Minibinder design against a clostridial 4Fe-4S domain-containing protein

The target is a 4Fe-4S domain-containing protein from Clostridia.

Target sequence: MYLESLDLKFIQPCTTDSNRIRIKGSFSRTIEDLFPYLNTYLKTGIYNKKAGTLTFNNGPKIIIMYKEEVAVSKLLNETDAFETLDYIKNIINECADKKDEIIPNEEMRRLPSPIDVYEFLPKINCGKCGVATCLAFSAKLINGSFKPNRCIHLGEKDNEENKEEVEKIVLMLGYDL

Starting minibinder sequence: SRLARLIRRAKLLIKYNRRLMEWLRRQLRKAKGKEEKERVIRHIKMVKRRYRRELREYRRMIREEIRKQ

Predicted starting complex, target first:
Amino acid sequence: MYLESLDLKFIQPCTTDSNRIRIKGSFSRTIEDLFPYLNTYLKTGIYNKKAGTLTFNNGPKIIIMYKEEVAVSKLLNETDAFETLDYIKNIINECADKKDEIIPNEEMRRLPSPIDVYEFLPKINCGKCGVATCLAFSAKLINGSFKPNRCIHLGEKDNEENKEEVEKIVLMLGYDL
Amino acid sequence: SRLARLIRRAKLLIKYNRRLMEWLRRQLRKAKGKEEKERVIRHIKMVKRRYRRELREYRRMIREEIRKQ
Repeated sequence: MYLESLDLKFIQPCTTDSNRIRIKGSFSRTIEDLFPYLNTYLKTGIYNKKAGTLTFNNGPKIIIMYKEEVAVSKLLNETDAFETLDYIKNIINECADKKDEIIPNEEMRRLPSPIDVYEFLPKINCGKCGVATCLAFSAKLINGSFKPNRCIHLGEKDNEENKEEVEKIVLMLGYDL
Repeated sequence: SRLARLIRRAKLLIKYNRRLMEWLRRQLRKAKGKEEKERVIRHIKMVKRRYRRELREYRRMIREEIRKQ
């Protein structure tokens, strides 16, 4: 069996922005050599070779695979977490079992652009995040230099939906919030 | 069928609740200090309440589905 275990490291209970949780789990081995095959196998996955991540969705859940661990956000609860860890382990092992039938691909699917993130930013160019324009901020988010919380306006109540969309894009690229 | 799906979901709830409780007991053993232990104990209590409620709900839905057949 390619991946013998996937063990829960921690749960963050009771997040402040929802009734959802996030977790991390540890792989019993590195899966880095499998990423090009997983990129093909998971038809909607985003493989960011520079960041060393492969990210995909399972329903509302965002799954970010690193070489030796996995992070999952938007989990319903702890039971959902264990079910999702089993799901991830099964996908990895199924892909490894079918490796000879899979054409590996290292190309990232459609890369989110700064314009994709900018759509959800305030567009007031206030500069409080440390760059002169919201477009420059979006570029910093896309390259992983800045985190979304650097924009104080995304934390405002009227921007909750926009904050969620920005965070979704950042997570899909394989970055921490 | 809907009945088969409900039974399968209830079995999964039981399986994963057992694994969750095992994990939480390990966290309690690892916990350092009174504050951390109390947080884990509260977490265990919350999980137990949710499990009992959800399992009761699955049993109700299964009974209703059986009556339809």

All structures and changes in binding described here are computed predictions, and none has been measured.

Variant 1. The mutation is H to A at position 43, in the binder's second helix, and predicted affinity falls sharply against the starting design, which serves as the first template. In the template, H43 forms a hydrogen bond with target E78. Alanine has neither the reach nor a polar group to keep that bond, and the variant cannot be placed on the target with confidence. This suggests that the side chain at 43 helps anchor the binder.

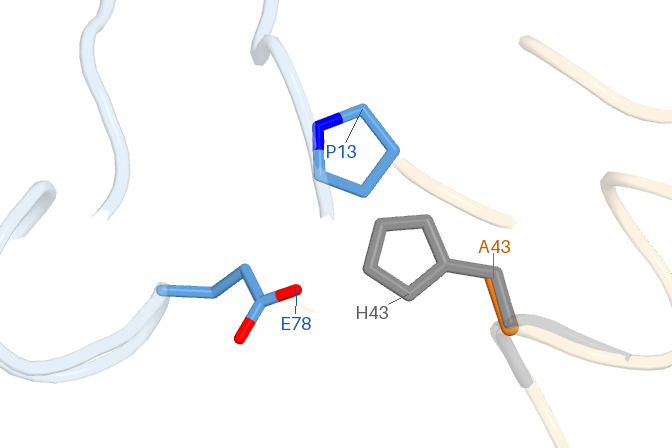
H to A at binder position 43, with the variant laid onto the template's pose near target P13 and E78; in close-ups the old side chain is gray, the new one orange and target residues blue. Dashes in these pictures mark polar contacts in a single prediction; only those that persist from model to model count as bonds in the text.

Variant 2. Changing L to K at position 20, in the first helix, brings a large decrease in predicted affinity. L20 rests against target E78 and F82, whereas the lysine variant has no reliable bound model. A positive charge might seem a good match for E78, but it probably costs too much to bury a long, charged side chain beside the ring of F82.

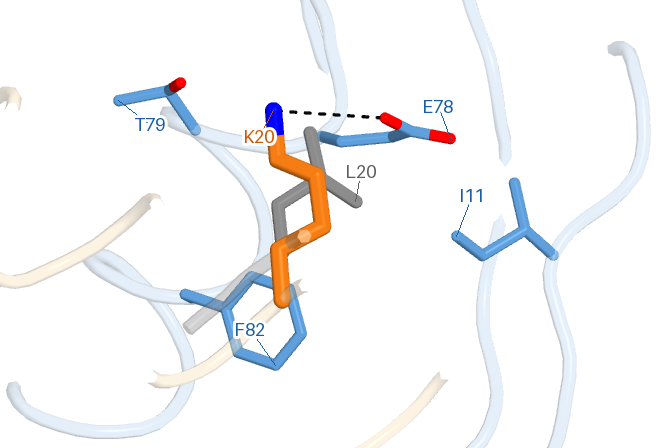
L to K at binder position 20, with target I11, E78, T79 and F82.

Variant 3. With H to Y at position 43, predicted affinity is essentially unchanged. Tyrosine keeps the hydrogen bond to target E78 and also packs against that residue. Elsewhere, binder W23 loses contact with target F82, and binder R50 stops packing against target N77. The position appears to accept a larger ring that can donate a hydrogen bond, although the gain and the losses may cancel here.

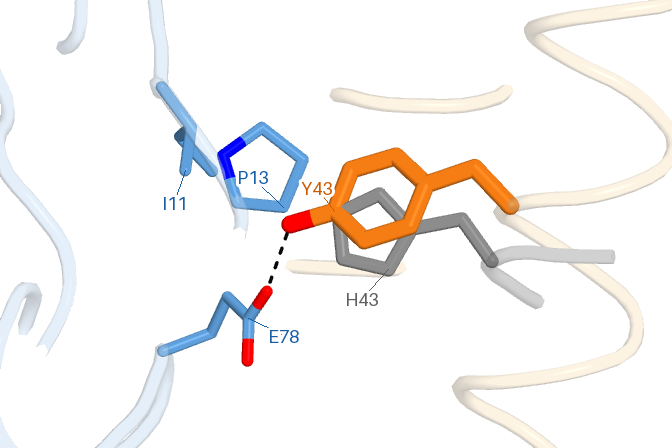
H to Y at binder position 43, with target I11, P13 and E78.

Variant 4. This variant combines L to Y at position 13, L to E at position 20 and H to Y at position 43. Predicted affinity falls steeply. In the template, L13 only grazes target T79, L20 lies against target E78 and F82, and H43 bonds to E78; the variant yields no trustworthy pose to compare. Since Y43 is tolerated alone, suspicion falls on the other two mutations. A glutamate at 20 would sit unfavorably close to the negative charge of E78, but its effect cannot be separated from that of Y13.

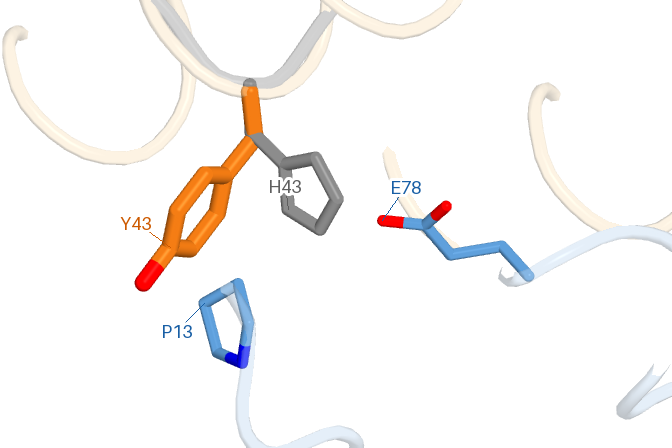
H to Y at binder position 43, with the variant laid onto the template's pose near target P13 and E78.

Variant 5. Predicted affinity decreases with Y to F at position 16, in the first helix. Y16 lies across target T79, F82, E83 and D86 and forms a hydrogen bond with D86. Phenylalanine still packs against T79, F82 and E83 but no longer engages D86. The two side chains differ only by a hydroxyl, so that group and its bond to the aspartate very likely account for the difference.

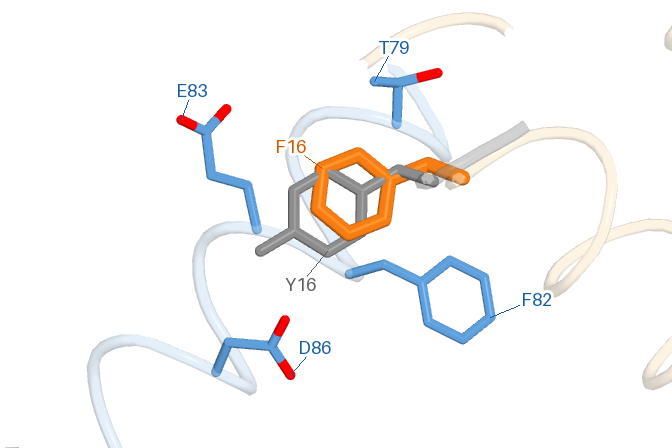
Y to F at binder position 16, with target T79, F82, E83 and D86.

Variant 6. The mutation L to T at position 20 gives a large rise in predicted affinity. Threonine touches the same target residues as leucine, E78 and F82, so the contacts alone do not explain the gain. One possibility is that a shorter, uncharged side chain lets the first helix settle more comfortably against the target. This variant becomes the template.

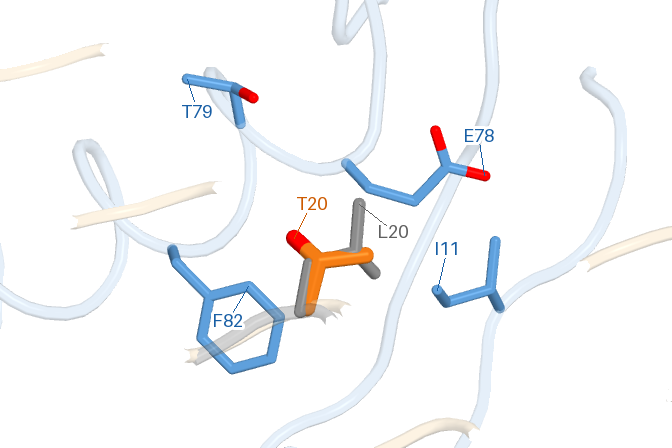
L to T at binder position 20, with target I11, E78, T79 and F82.

Variant 7. With H to W at position 43, predicted affinity increases. In the current template, H43 both bonds to and packs against target E78. Tryptophan keeps these interactions and also reaches I11, on a target strand. Its indole offers a hydrogen-bond donor on a broad nonpolar ring, which plausibly suits a spot between a carboxylate and an aliphatic side chain. The new template carries T20 and W43.

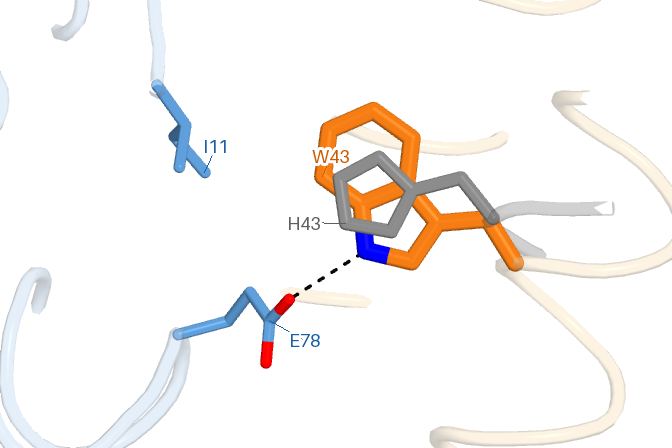
H to W at binder position 43, with target I11 and E78.

Variant 8. Changing E to R at position 35, in the second helix, leaves predicted affinity about level. Neither side chain makes a lasting contact with the target. Even a charge reversal seems to matter little at this position away from the interface, and the template keeps E35.

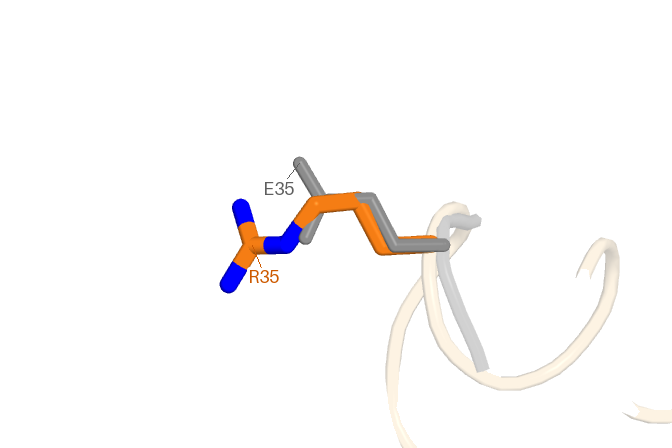
E to R at binder position 35, with no target residue close enough to be drawn.

Variant 9. The mutations are R to L at position 9, L to M at position 12 and Y to H at position 16, all in the first helix, and predicted affinity falls a long way. L9 gives up the salt bridge that R9 makes with target E83. M12 packs against E83, which L12 hardly reaches. H16 still lies on target T79, F82 and E83 but loses D86, much as F16 does. Binder T20 and W23 also lose contact with F82. The missing bonds to acidic residues probably outweigh the new packing, though no single mutation can be blamed.

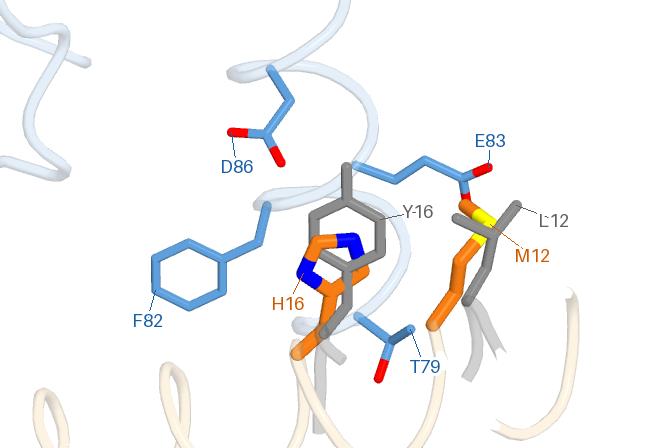
Y to H at binder position 16 and L to M at position 12, with target T79, F82, E83 and D86.

Variant 10. On its own, R to M at position 9 makes predicted affinity decrease. The salt bridge to target E83 disappears, and methionine finds no stable contact in its place. Methionine is also long and flexible but lacks the charge, so the positive group is probably what counts. This supports the idea that losing R9 contributes to the result of variant 9.

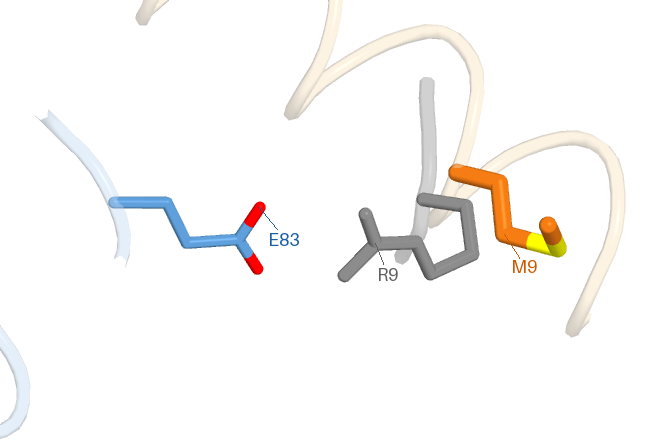
R to M at binder position 9, with target E83.

Variant 11. A large fall in predicted affinity follows R to N at position 50, in the second helix. R50 packs against N77, in a target loop, and forms a salt bridge with target E78. The shorter, neutral asparagine holds on to neither. Arginine's reach and charge both seem useful here, and this mutation removes them together.

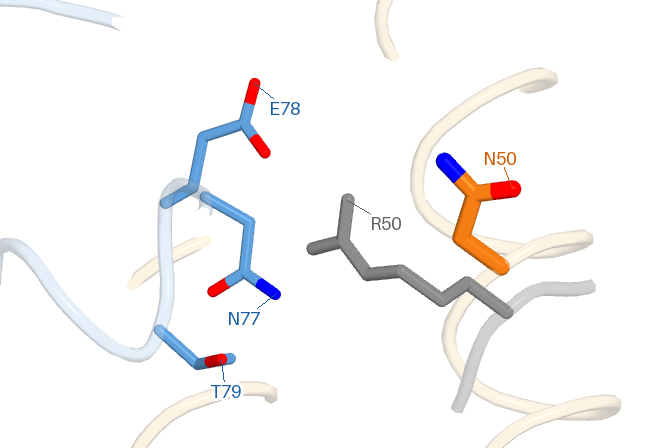
R to N at binder position 50, with target N77, E78 and T79.

Variant 12. For K to Y at position 15, in the first helix, predicted affinity holds roughly steady. K15 forms a salt bridge with target D86, while tyrosine merely brushes that residue. This bridge appears dispensable, perhaps because binder Y16 and R19 already engage D86. The template keeps K15.

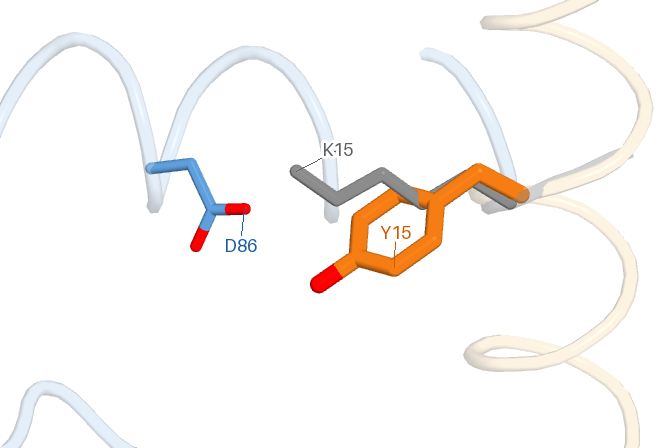
K to Y at binder position 15, with target D86.

Variant 13. Predicted affinity falls with R to H at position 19, one helical turn further along. R19 packs against target F82 and forms a salt bridge with target D86. Histidine keeps the packing but, being shorter and mostly neutral, loses the bridge. Taken with variant 12, this suggests that two salt bridges to the same aspartate can differ in value.

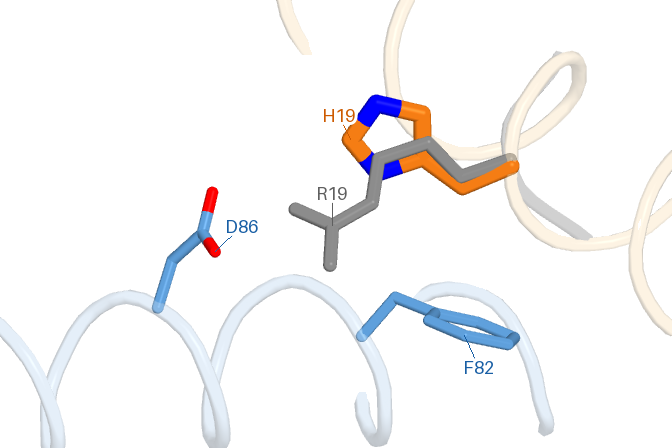
R to H at binder position 19, with target F82 and D86.

Variant 14. The mutation is V to Y at position 47, in the second helix, and predicted affinity decreases greatly. V47 makes only glancing contact with target E78. Tyrosine packs against E78 and forms a hydrogen bond with it, but the binder now sits in a different pose. The bulky ring probably does not fit the original arrangement, and its new contacts may not repay that disturbance.

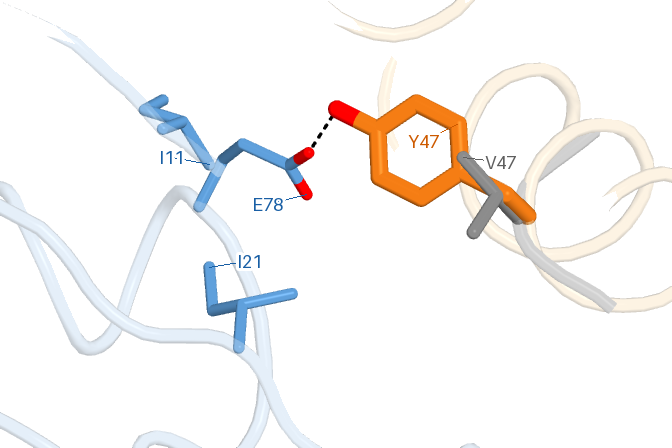
V to Y at binder position 47, with the template laid onto the variant's pose near target I11, I21 and E78.

Variant 15. Here L to F at position 12 and Y to H at position 16 are combined with E to A at position 54. Predicted affinity falls heavily, and no dependable pose emerges. In the template, L12 and E54 only skim target E83 and N77, respectively, whereas Y16 packs broadly and bonds to target D86. Losing Y16 is a likely contributor, since every variant that replaces it fares worse, but the other mutations may share the cost.

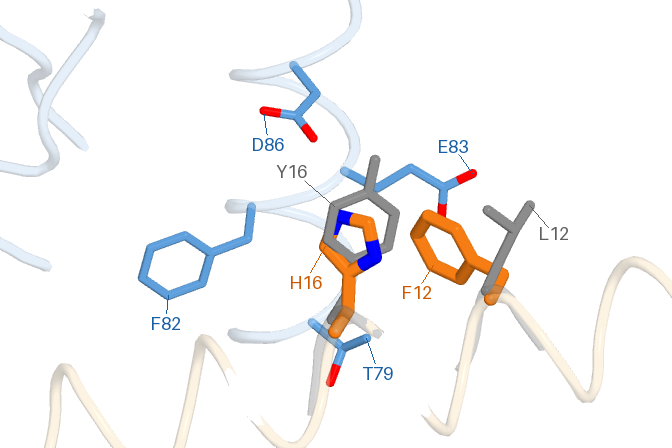
Y to H at binder position 16 and L to F at position 12, with the variant laid onto the template's pose near target T79, F82, E83 and D86.

Variant 16. With T to V at position 20, K to E at position 45 and M to G at position 46, predicted affinity rises. Valine is close to threonine in shape and keeps the packing against target E78 and F82. In the second helix, position 45 has no persistent target contact before or after, and G46 loses the faint touch that M46 makes on E78. Binder Y16 also stops packing against target T79. These contacts do not account for the gain, and none of the mutations is tested alone, though the result suggests that position 20 needs no hydroxyl. All three are carried forward.

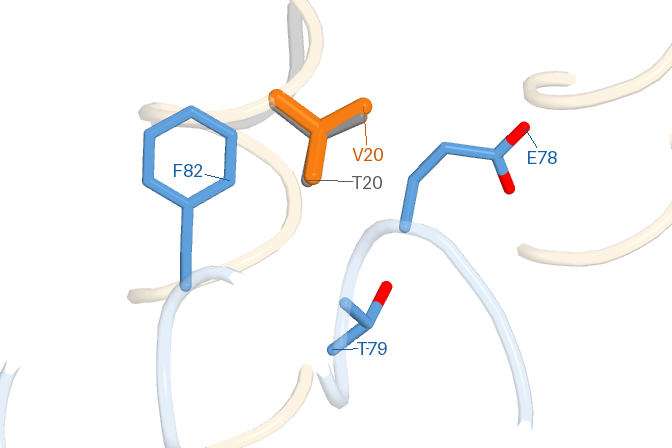
T to V at binder position 20, with target E78, T79 and F82.

Variant 16 is the best design overall, with a confidently modelled interface and a predicted affinity far above that of the starting design. It differs from the start by V20, W43, E45 and G46.

Final sequence: SRLARLIRRAKLLIKYNRRVMEWLRRQLRKAKGKEEKERVIRWIEGVKRRYRRELREYRRMIREEIRKQ

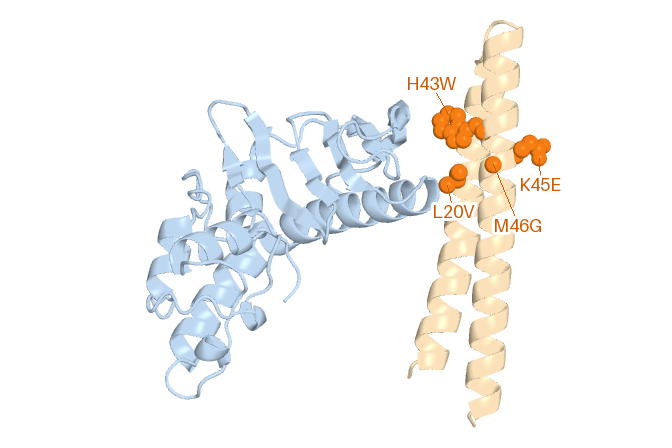
The final complex, with the target in pale blue, the binder in pale orange and the side chains that differ from the start as orange spheres.

The predictions favor a binder that covers target F82 and I11 while supplying partners for the acidic residues E78, E83 and D86. On the binder's first helix, that means arginine at 9 for E83, tyrosine at 16 with its hydroxyl on D86, and arginine at 19 for F82 and D86. Position 20 does best with a small, uncharged, branched side chain such as threonine or valine. Binder W23 packs against target L8, F10, I11 and F82 and bonds to the backbone of L8; it looks central, but no variant replaces it.

On the second helix, the predictions favor tryptophan at 43, which bonds to target E78 and reaches I11, and arginine at 50 for target N77 and E78. Binder positions 15 and 35 tolerate the substitutions tried. The changes to avoid are a charge at 20, a bulky ring at 47, a side chain at 43 too small to reach E78, loss of the hydroxyl at 16, and neutral replacements for the arginines at 9, 19 and 50.